# Antibody Fv variants against a Spirochaeta aurantia protein

The target was the uncharacterized 12.7 kDa protein in the trpE 5' region of Spirochaeta aurantia.

Target sequence: MATDASYAAFVVDQAGPRLRVRVGRMFGEYALYVDEKVVGFLCDNRTLLKPTDAGREFFENPEIGHPYPGAKDYWVADDVVEEAPRFQDLLRVTAAALPAPKPRKAKTKTPGAQP

Starting Fv, numbered sequentially along each chain: VH: EVQLVQSGAEVKKPGESLKISCKGSGYDFAKFIVAWVRQMPGKGLEWMGMIYPKESETRYSPSFQGQVTISADKSITTAYLQWSSLKASDTAMYYCARLEVDDTFRMQYWGQGTLVTVSS VL: DIVMTQTPLSSPVTLGQPASISCRSSQSLVDEDGDDLLSWLQQRPGQPPRLLIYKASNRASGVPDRFSGSGAGTDFTLKISRVEAEDVGVYYCMQLFDVPFTFGGGTKVEIK

All structures and binding outcomes were predicted by computation, not measured.

## Variant 1

Heavy-chain alanine 30 went to threonine, tyrosine 52 to phenylalanine and glutamate 55 to tyrosine, with light-chain glycine 34 to asparagine. Only Tyr52 and Gly34 had held steady contacts, with target Pro69 and Lys102 respectively.

Computed binding fell sharply, leaving the start as the running best. No reliable pose emerged to show which mutation was responsible.

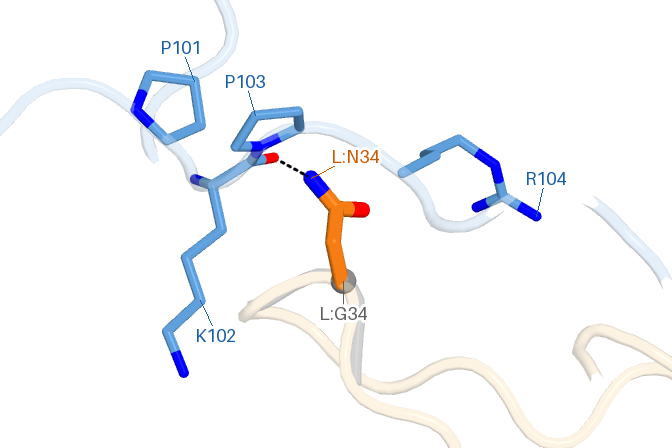
Light-chain glycine 34 (gray, overlaid on the new pose) to asparagine (orange), with target Pro101 through Arg104 in blue. These views use one predicted model apiece and draw its polar contacts as dashes; the description keeps to bonds found in a majority of the models.

## Variant 2

Heavy-chain aspartate 102 went to glycine and arginine 106 to serine; light-chain glycine 34 went to asparagine and valine 99 to leucine. The heavy-chain pair had lacked steady contacts, Gly34 had hydrogen-bonded to target Lys102, and Val99 had grazed target Arg25 and Gly28.

This variant ranked higher and became the running best. In a shifted pose, Leu99 lay against target Phe27 and Gly28, and Asn34 bonded to the target's Lys102 backbone. Leucine's longer hydrophobic reach may have helped, although no mutation was isolated.

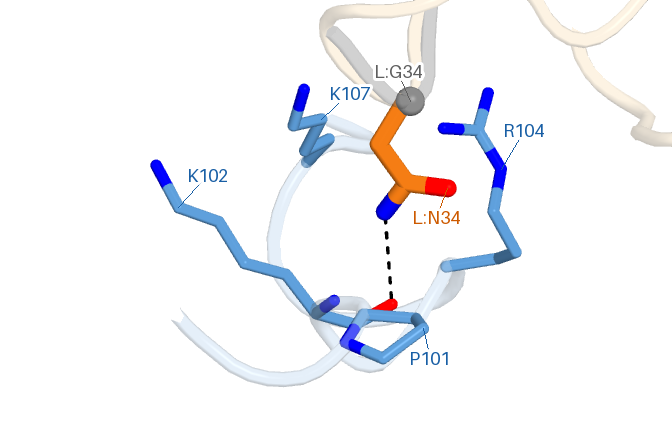
Light-chain glycine 34 to asparagine, overlaid, with target Pro101, Lys102 and Arg104.

## Variant 3

The sole mutation was light-chain aspartate 98 to glutamine. Asp98 had touched target Arg25 and Met26, salt-bridged Arg25 and hydrogen-bonded to the backbone of Phe27 and Gly28.

The variant was predicted to bind far worse and had no dependable pose. Neutral and longer, glutamine probably lost both the charge pairing and the fit to that loop.

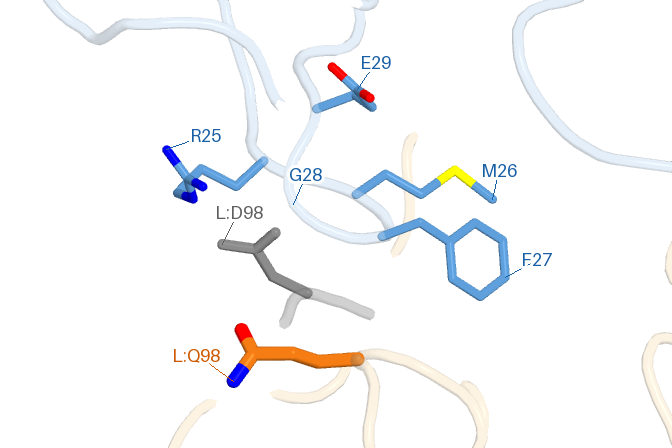
Light-chain aspartate 98 to glutamine, with target Arg25 through Glu29.

## Variant 4

Heavy-chain isoleucine 33 changed to valine, methionine 50 to isoleucine and glutamate 57 to tyrosine, alongside light-chain glutamate 32 to methionine. On the target, Ile33 had touched Pro69, Glu57 the Met1 backbone, and Glu32 Met26, Val38, Phe41 and Tyr68.

The modelled interaction became much weaker, with no settled placement. Losing Glu32's hydrogen bond to target Tyr68 was one possible cause.

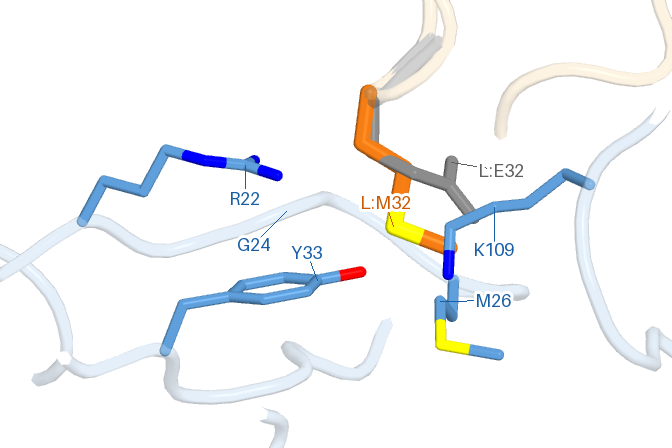
Light-chain glutamate 32 to methionine, overlaid, with target Arg22, Met26 and Tyr33.

## Variant 5

Heavy-chain valine 101 to threonine accompanied light-chain asparagine 34 to tyrosine, arginine 59 to asparagine and phenylalanine 97 to tryptophan. Val101 had contacted target Tyr68 and Gly70, Asn34 target Lys102, and Phe97 target Met26 and Phe27.

It ranked far lower and could not be placed confidently. Bulkier rings or a polar threonine might have disturbed packing.

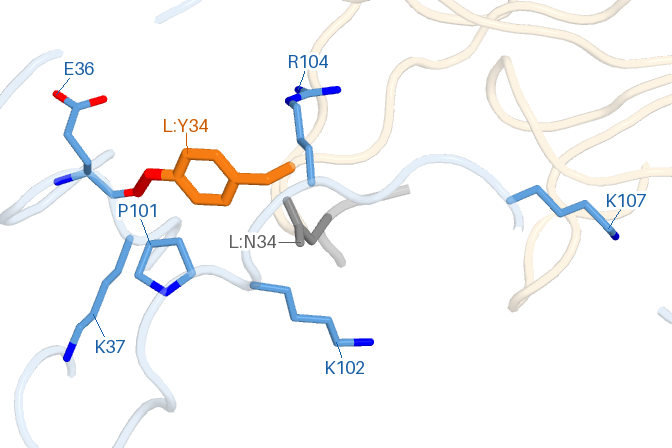
Light-chain asparagine 34 to tyrosine, with target Pro101, Lys102 and Arg104.

## Variant 6

In the light chain, glutamate 32 went to aspartate, phenylalanine 97 to leucine, aspartate 98 to glutamate and leucine 99 to isoleucine. Glu32 had bonded to target Tyr68, while the others had lined target Arg25 through Gly28.

Computed binding dropped steeply, and the pose was uncertain. Every charge was preserved, suggesting that side-chain length and shape mattered too.

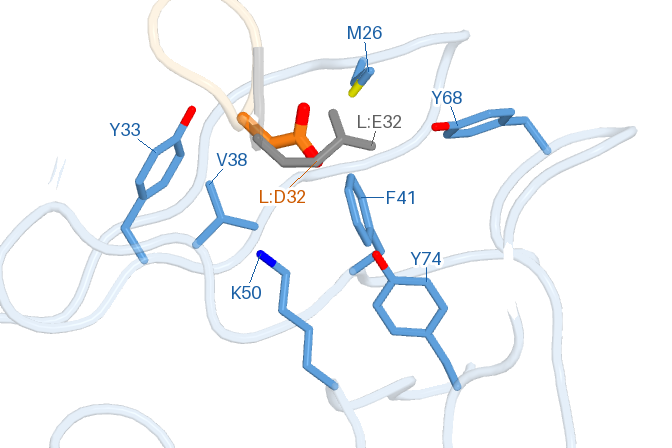
Light-chain glutamate 32 to aspartate, with target Val38, Phe41, Lys50 and Tyr68.

## Variant 7

Heavy-chain glutamate 57 to aspartate joined light-chain glutamate 32 to aspartate, aspartate 36 to serine and aspartate 98 to glutamine. Glu57, Glu32 and Asp98 had bonded to target Met1, Tyr68 and Arg25 respectively; Asp36 had no regular partner.

This was expected to be a much weaker binder, with no trustworthy pose. Given variant 3, Gln98 alone could have accounted for that.

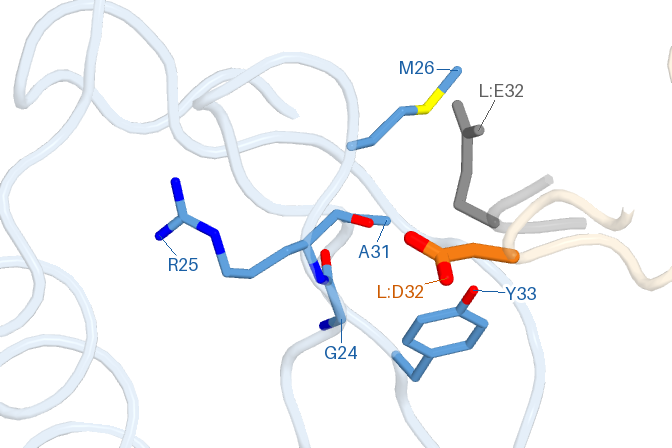
Light-chain glutamate 32 to aspartate, overlaid, with target Arg25, Met26 and Tyr33.

## Variant 8

Heavy-chain leucine 99 changed to tyrosine and light-chain aspartate 36 to glutamine. Neither had consistently touched the target.

The pair ranked far lower and gave no reliable complex. The contacts did not explain why.

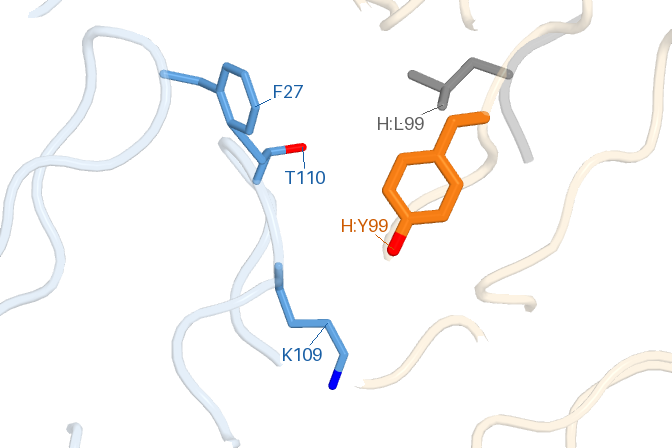
Heavy-chain leucine 99 to tyrosine, with target Phe27, Lys109 and Thr110.

## Variant 9

Heavy-chain phenylalanine 105 went to leucine and light-chain leucine 99 to phenylalanine. Both had rested against target Phe27, with Phe105 also reaching Tyr68 and Leu99 reaching Gly28.

Computed binding went down, so variant 2 remained the running best. Phe99 kept leucine's contacts and added a backbone hydrogen bond to target Arg25. However, Leu105 disengaged, and the shifted pose broke the salt bridge between heavy-chain Arg59 and target Glu29. Those losses plausibly outweighed the gain.

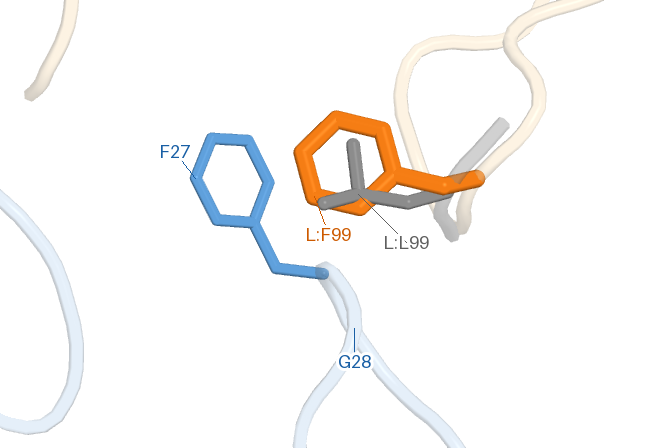
Light-chain leucine 99 to phenylalanine, with target Phe27 and Gly28.

## Variant 10

Heavy-chain tyrosine 52 changed to phenylalanine and threonine 104 to histidine. Tyr52 had leaned on target Pro69, whereas Thr104 had no lasting contact.

Predicted to bind better, this became the running best. The pose shifted, bringing Phe52 and heavy-chain Val101 onto target Phe27, while His104 stayed unengaged. Removing the hydroxyl may have suited this nonpolar patch, but Phe52 was never tested alone and had not rescued variant 1.

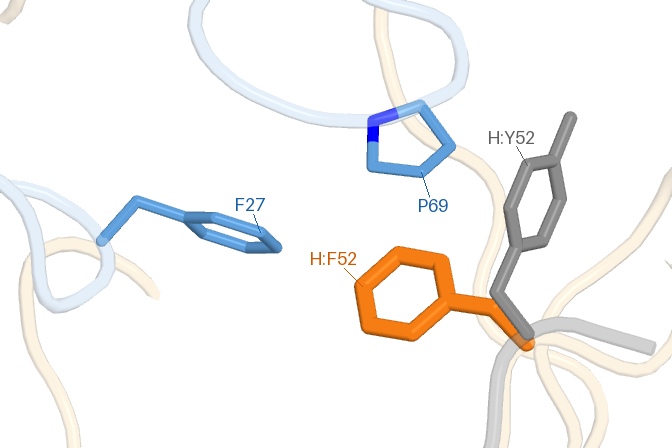
Heavy-chain tyrosine 52 to phenylalanine, with target Phe27 and Pro69.

## Variant 11

Heavy-chain phenylalanine 52 to tyrosine came with light-chain asparagine 34 to glycine, aspartate 36 to serine and leucine 99 to isoleucine. Phe52 had spanned target Phe27 and Pro69, Asn34 and Asp36 had held target Lys102, and Leu99 had covered target Phe27 and Gly28.

The modelled interaction weakened. In the altered pose, neither Tyr52 nor Ile99 packed against target Phe27, and Gly34 and Ser36 released Lys102. Reduced hydrophobic burial or the lost Asp36 salt bridge could have been responsible.

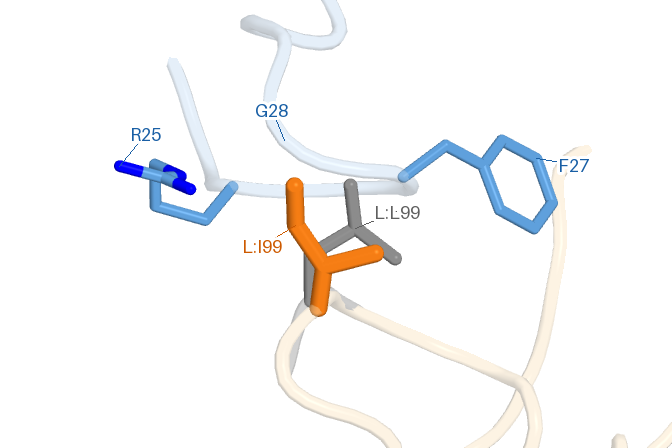
Light-chain leucine 99 to isoleucine, overlaid, with target Arg25, Phe27 and Gly28.

## Variant 12

Heavy-chain valine 101 went to leucine; light-chain asparagine 34 went to glycine, phenylalanine 97 to leucine and aspartate 98 to glutamine. On the target, Val101 had touched Phe27, Tyr68 and Gly70, Asn34 had held Lys102, and the other two had lined Arg25 through Gly28.

It ranked far below variant 10, without a convincing pose. Gln98 was again the likeliest cause.

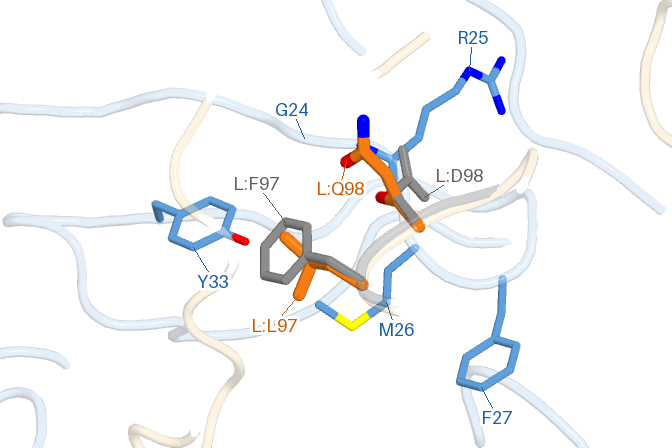
Light-chain aspartate 98 to glutamine and phenylalanine 97 to leucine, overlaid, with target Arg25, Met26 and Phe27.

## Variant 13

The sole mutation was heavy-chain isoleucine 33 to tryptophan. In the running best, Ile33 had only brushed target Phe27.

Computed binding rose greatly, making this the new running best. Trp33 packed against target Phe27 and Pro69 and hydrogen-bonded to the Pro69 backbone, while heavy-chain Arg59 gained a bond to the Phe27 backbone. The broad indole probably filled space between the two target loops and supplied a hydrogen-bond donor that isoleucine lacked.

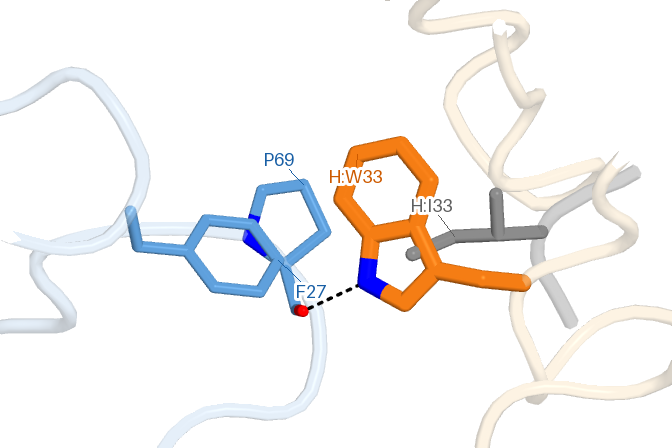
Heavy-chain isoleucine 33 to tryptophan, with target Phe27 and Pro69.

## Variant 14

Heavy-chain glutamate 57 changed to methionine and arginine 59 to valine, with light-chain phenylalanine 97 to glutamine and phenylalanine 101 to tryptophan. Glu57 had touched target Pro69, and the other three target Phe27. Arg59 had also paired with target Glu29, and Phe97 had covered Met26.

The variant was predicted to bind much worse, and its placement was unresolved. A lost salt bridge or disrupted packing around Phe27 may have contributed.

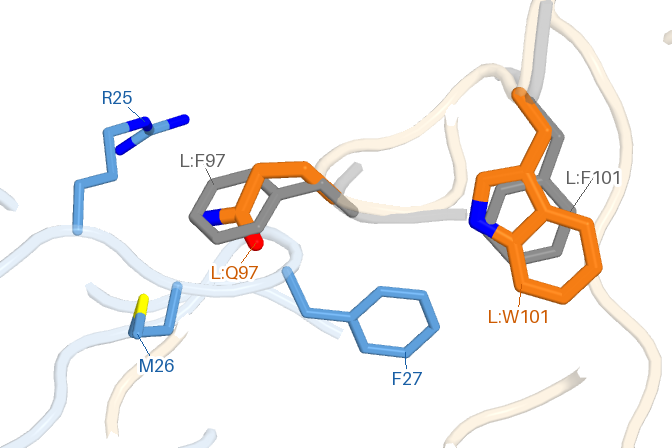
Light-chain phenylalanine 97 to glutamine and phenylalanine 101 to tryptophan, overlaid, with target Arg25, Met26 and Phe27.

## Variant 15

Heavy-chain glycine 102 to lysine accompanied light-chain asparagine 34 to glycine, phenylalanine 97 to leucine and leucine 99 to isoleucine. Gly102 had skimmed target Lys72, Asn34 had engaged target Pro99, Ala100 and Lys102, and the others had lined target Met26 through Gly28.

Computed binding was about unchanged, and variant 13 stayed the running best. Leu97 preserved phenylalanine's contacts and Ile99 still reached target Phe27, while Gly34 and the new lysine made only glancing contact. These positions seemed tolerant here, although opposing effects could have cancelled.

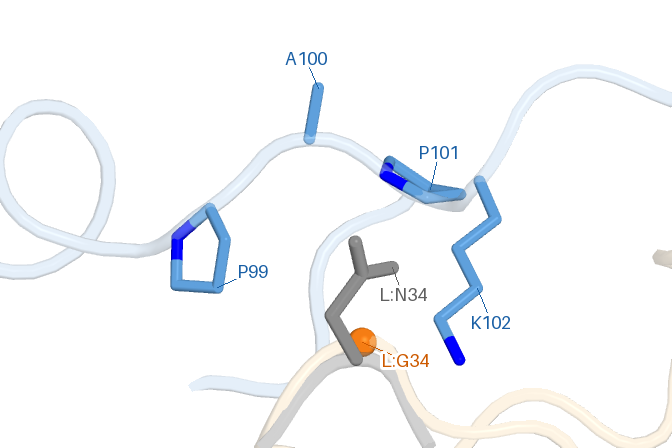
Light-chain asparagine 34 to glycine, with target Pro99 through Lys102.

## Variant 16

Heavy-chain valine 101 went to glycine and light-chain glutamate 32 to aspartate. Val101 had sat against target Phe27, Tyr68 and Gly70, and Glu32 against target Val38, Lys50 and Tyr74.

The modelled interaction grew far weaker. Asp32 kept those partners and added a Lys50 salt bridge, but Gly101 lost valine's contacts. As the pose moved, heavy-chain Trp33 and Met50 left target Phe27, and Trp33 lost its hydrogen bond. Removing valine was the likelier cause, though every Asp32 variant ranked far lower.

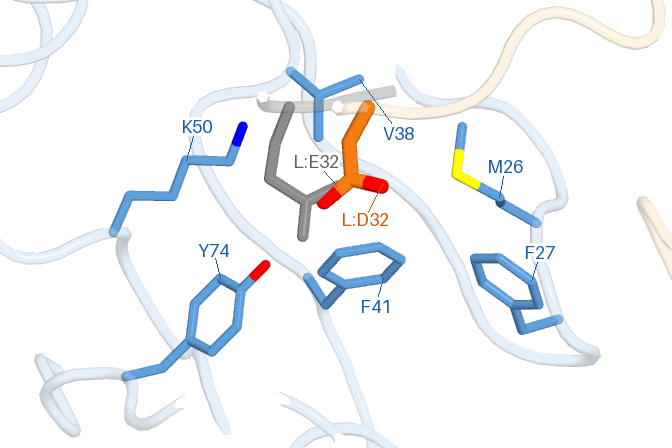
Light-chain glutamate 32 to aspartate, with target Val38, Phe41, Lys50 and Tyr74.

## What the predictions favored

Variant 13 was the overall best, ranking far above the start with a confidently modelled interface. It carried heavy-chain Trp33, Phe52, Gly102, His104 and Ser106, plus light-chain Asn34 and Leu99.

Final sequence: VH: EVQLVQSGAEVKKPGESLKISCKGSGYDFAKFWVAWVRQMPGKGLEWMGMIFPKESETRYSPSFQGQVTISADKSITTAYLQWSSLKASDTAMYYCARLEVGDHFSMQYWGQGTLVTVSS VL: DIVMTQTPLSSPVTLGQPASISCRSSQSLVDEDNDDLLSWLQQRPGQPPRLLIYKASNRASGVPDRFSGSGAGTDFTLKISRVEAEDVGVYYCMQLFDLPFTFGGGTKVEIK

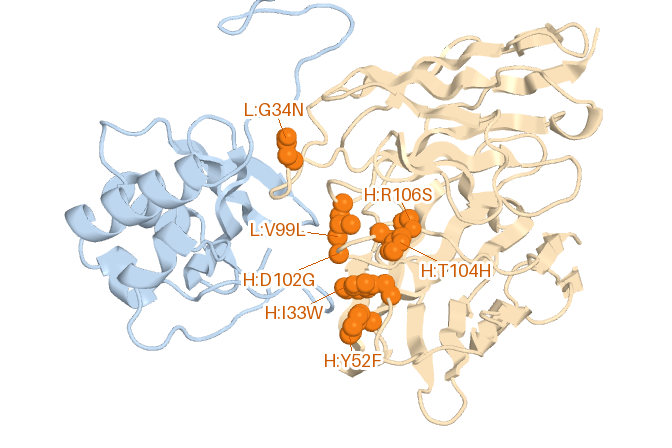
The final complex, with the target pale blue, the binder pale orange and side chains differing from the start as orange spheres.

The predictions favored hydrophobic enclosure of target Phe27 and Pro69. Heavy-chain Trp33, the only gain isolated to one mutation, spanned both, with aromatic Phe52 beside Pro69. Heavy-chain Met50, Leu99, Val101 and Phe105 and light-chain Leu99 and Phe101 surrounded Phe27.

Around that core, they favored complementary charges, most clearly a short acid at light-chain 98 for target Arg25 and the adjoining backbone. Light-chain Glu32, Asp33 and Asp36 and heavy-chain Asp103 met target lysines 50, 72 and 102, while heavy-chain Arg59 paired with target Glu29. Light-chain 97 appeared to accept phenylalanine or leucine, and light-chain 34 asparagine or glycine.

The predictions argued most directly against glutamine at light-chain 98. On evidence from combined mutations only, they also discouraged shrinking heavy-chain Val101 or Phe105 and replacing heavy-chain Arg59 or light-chain Glu32.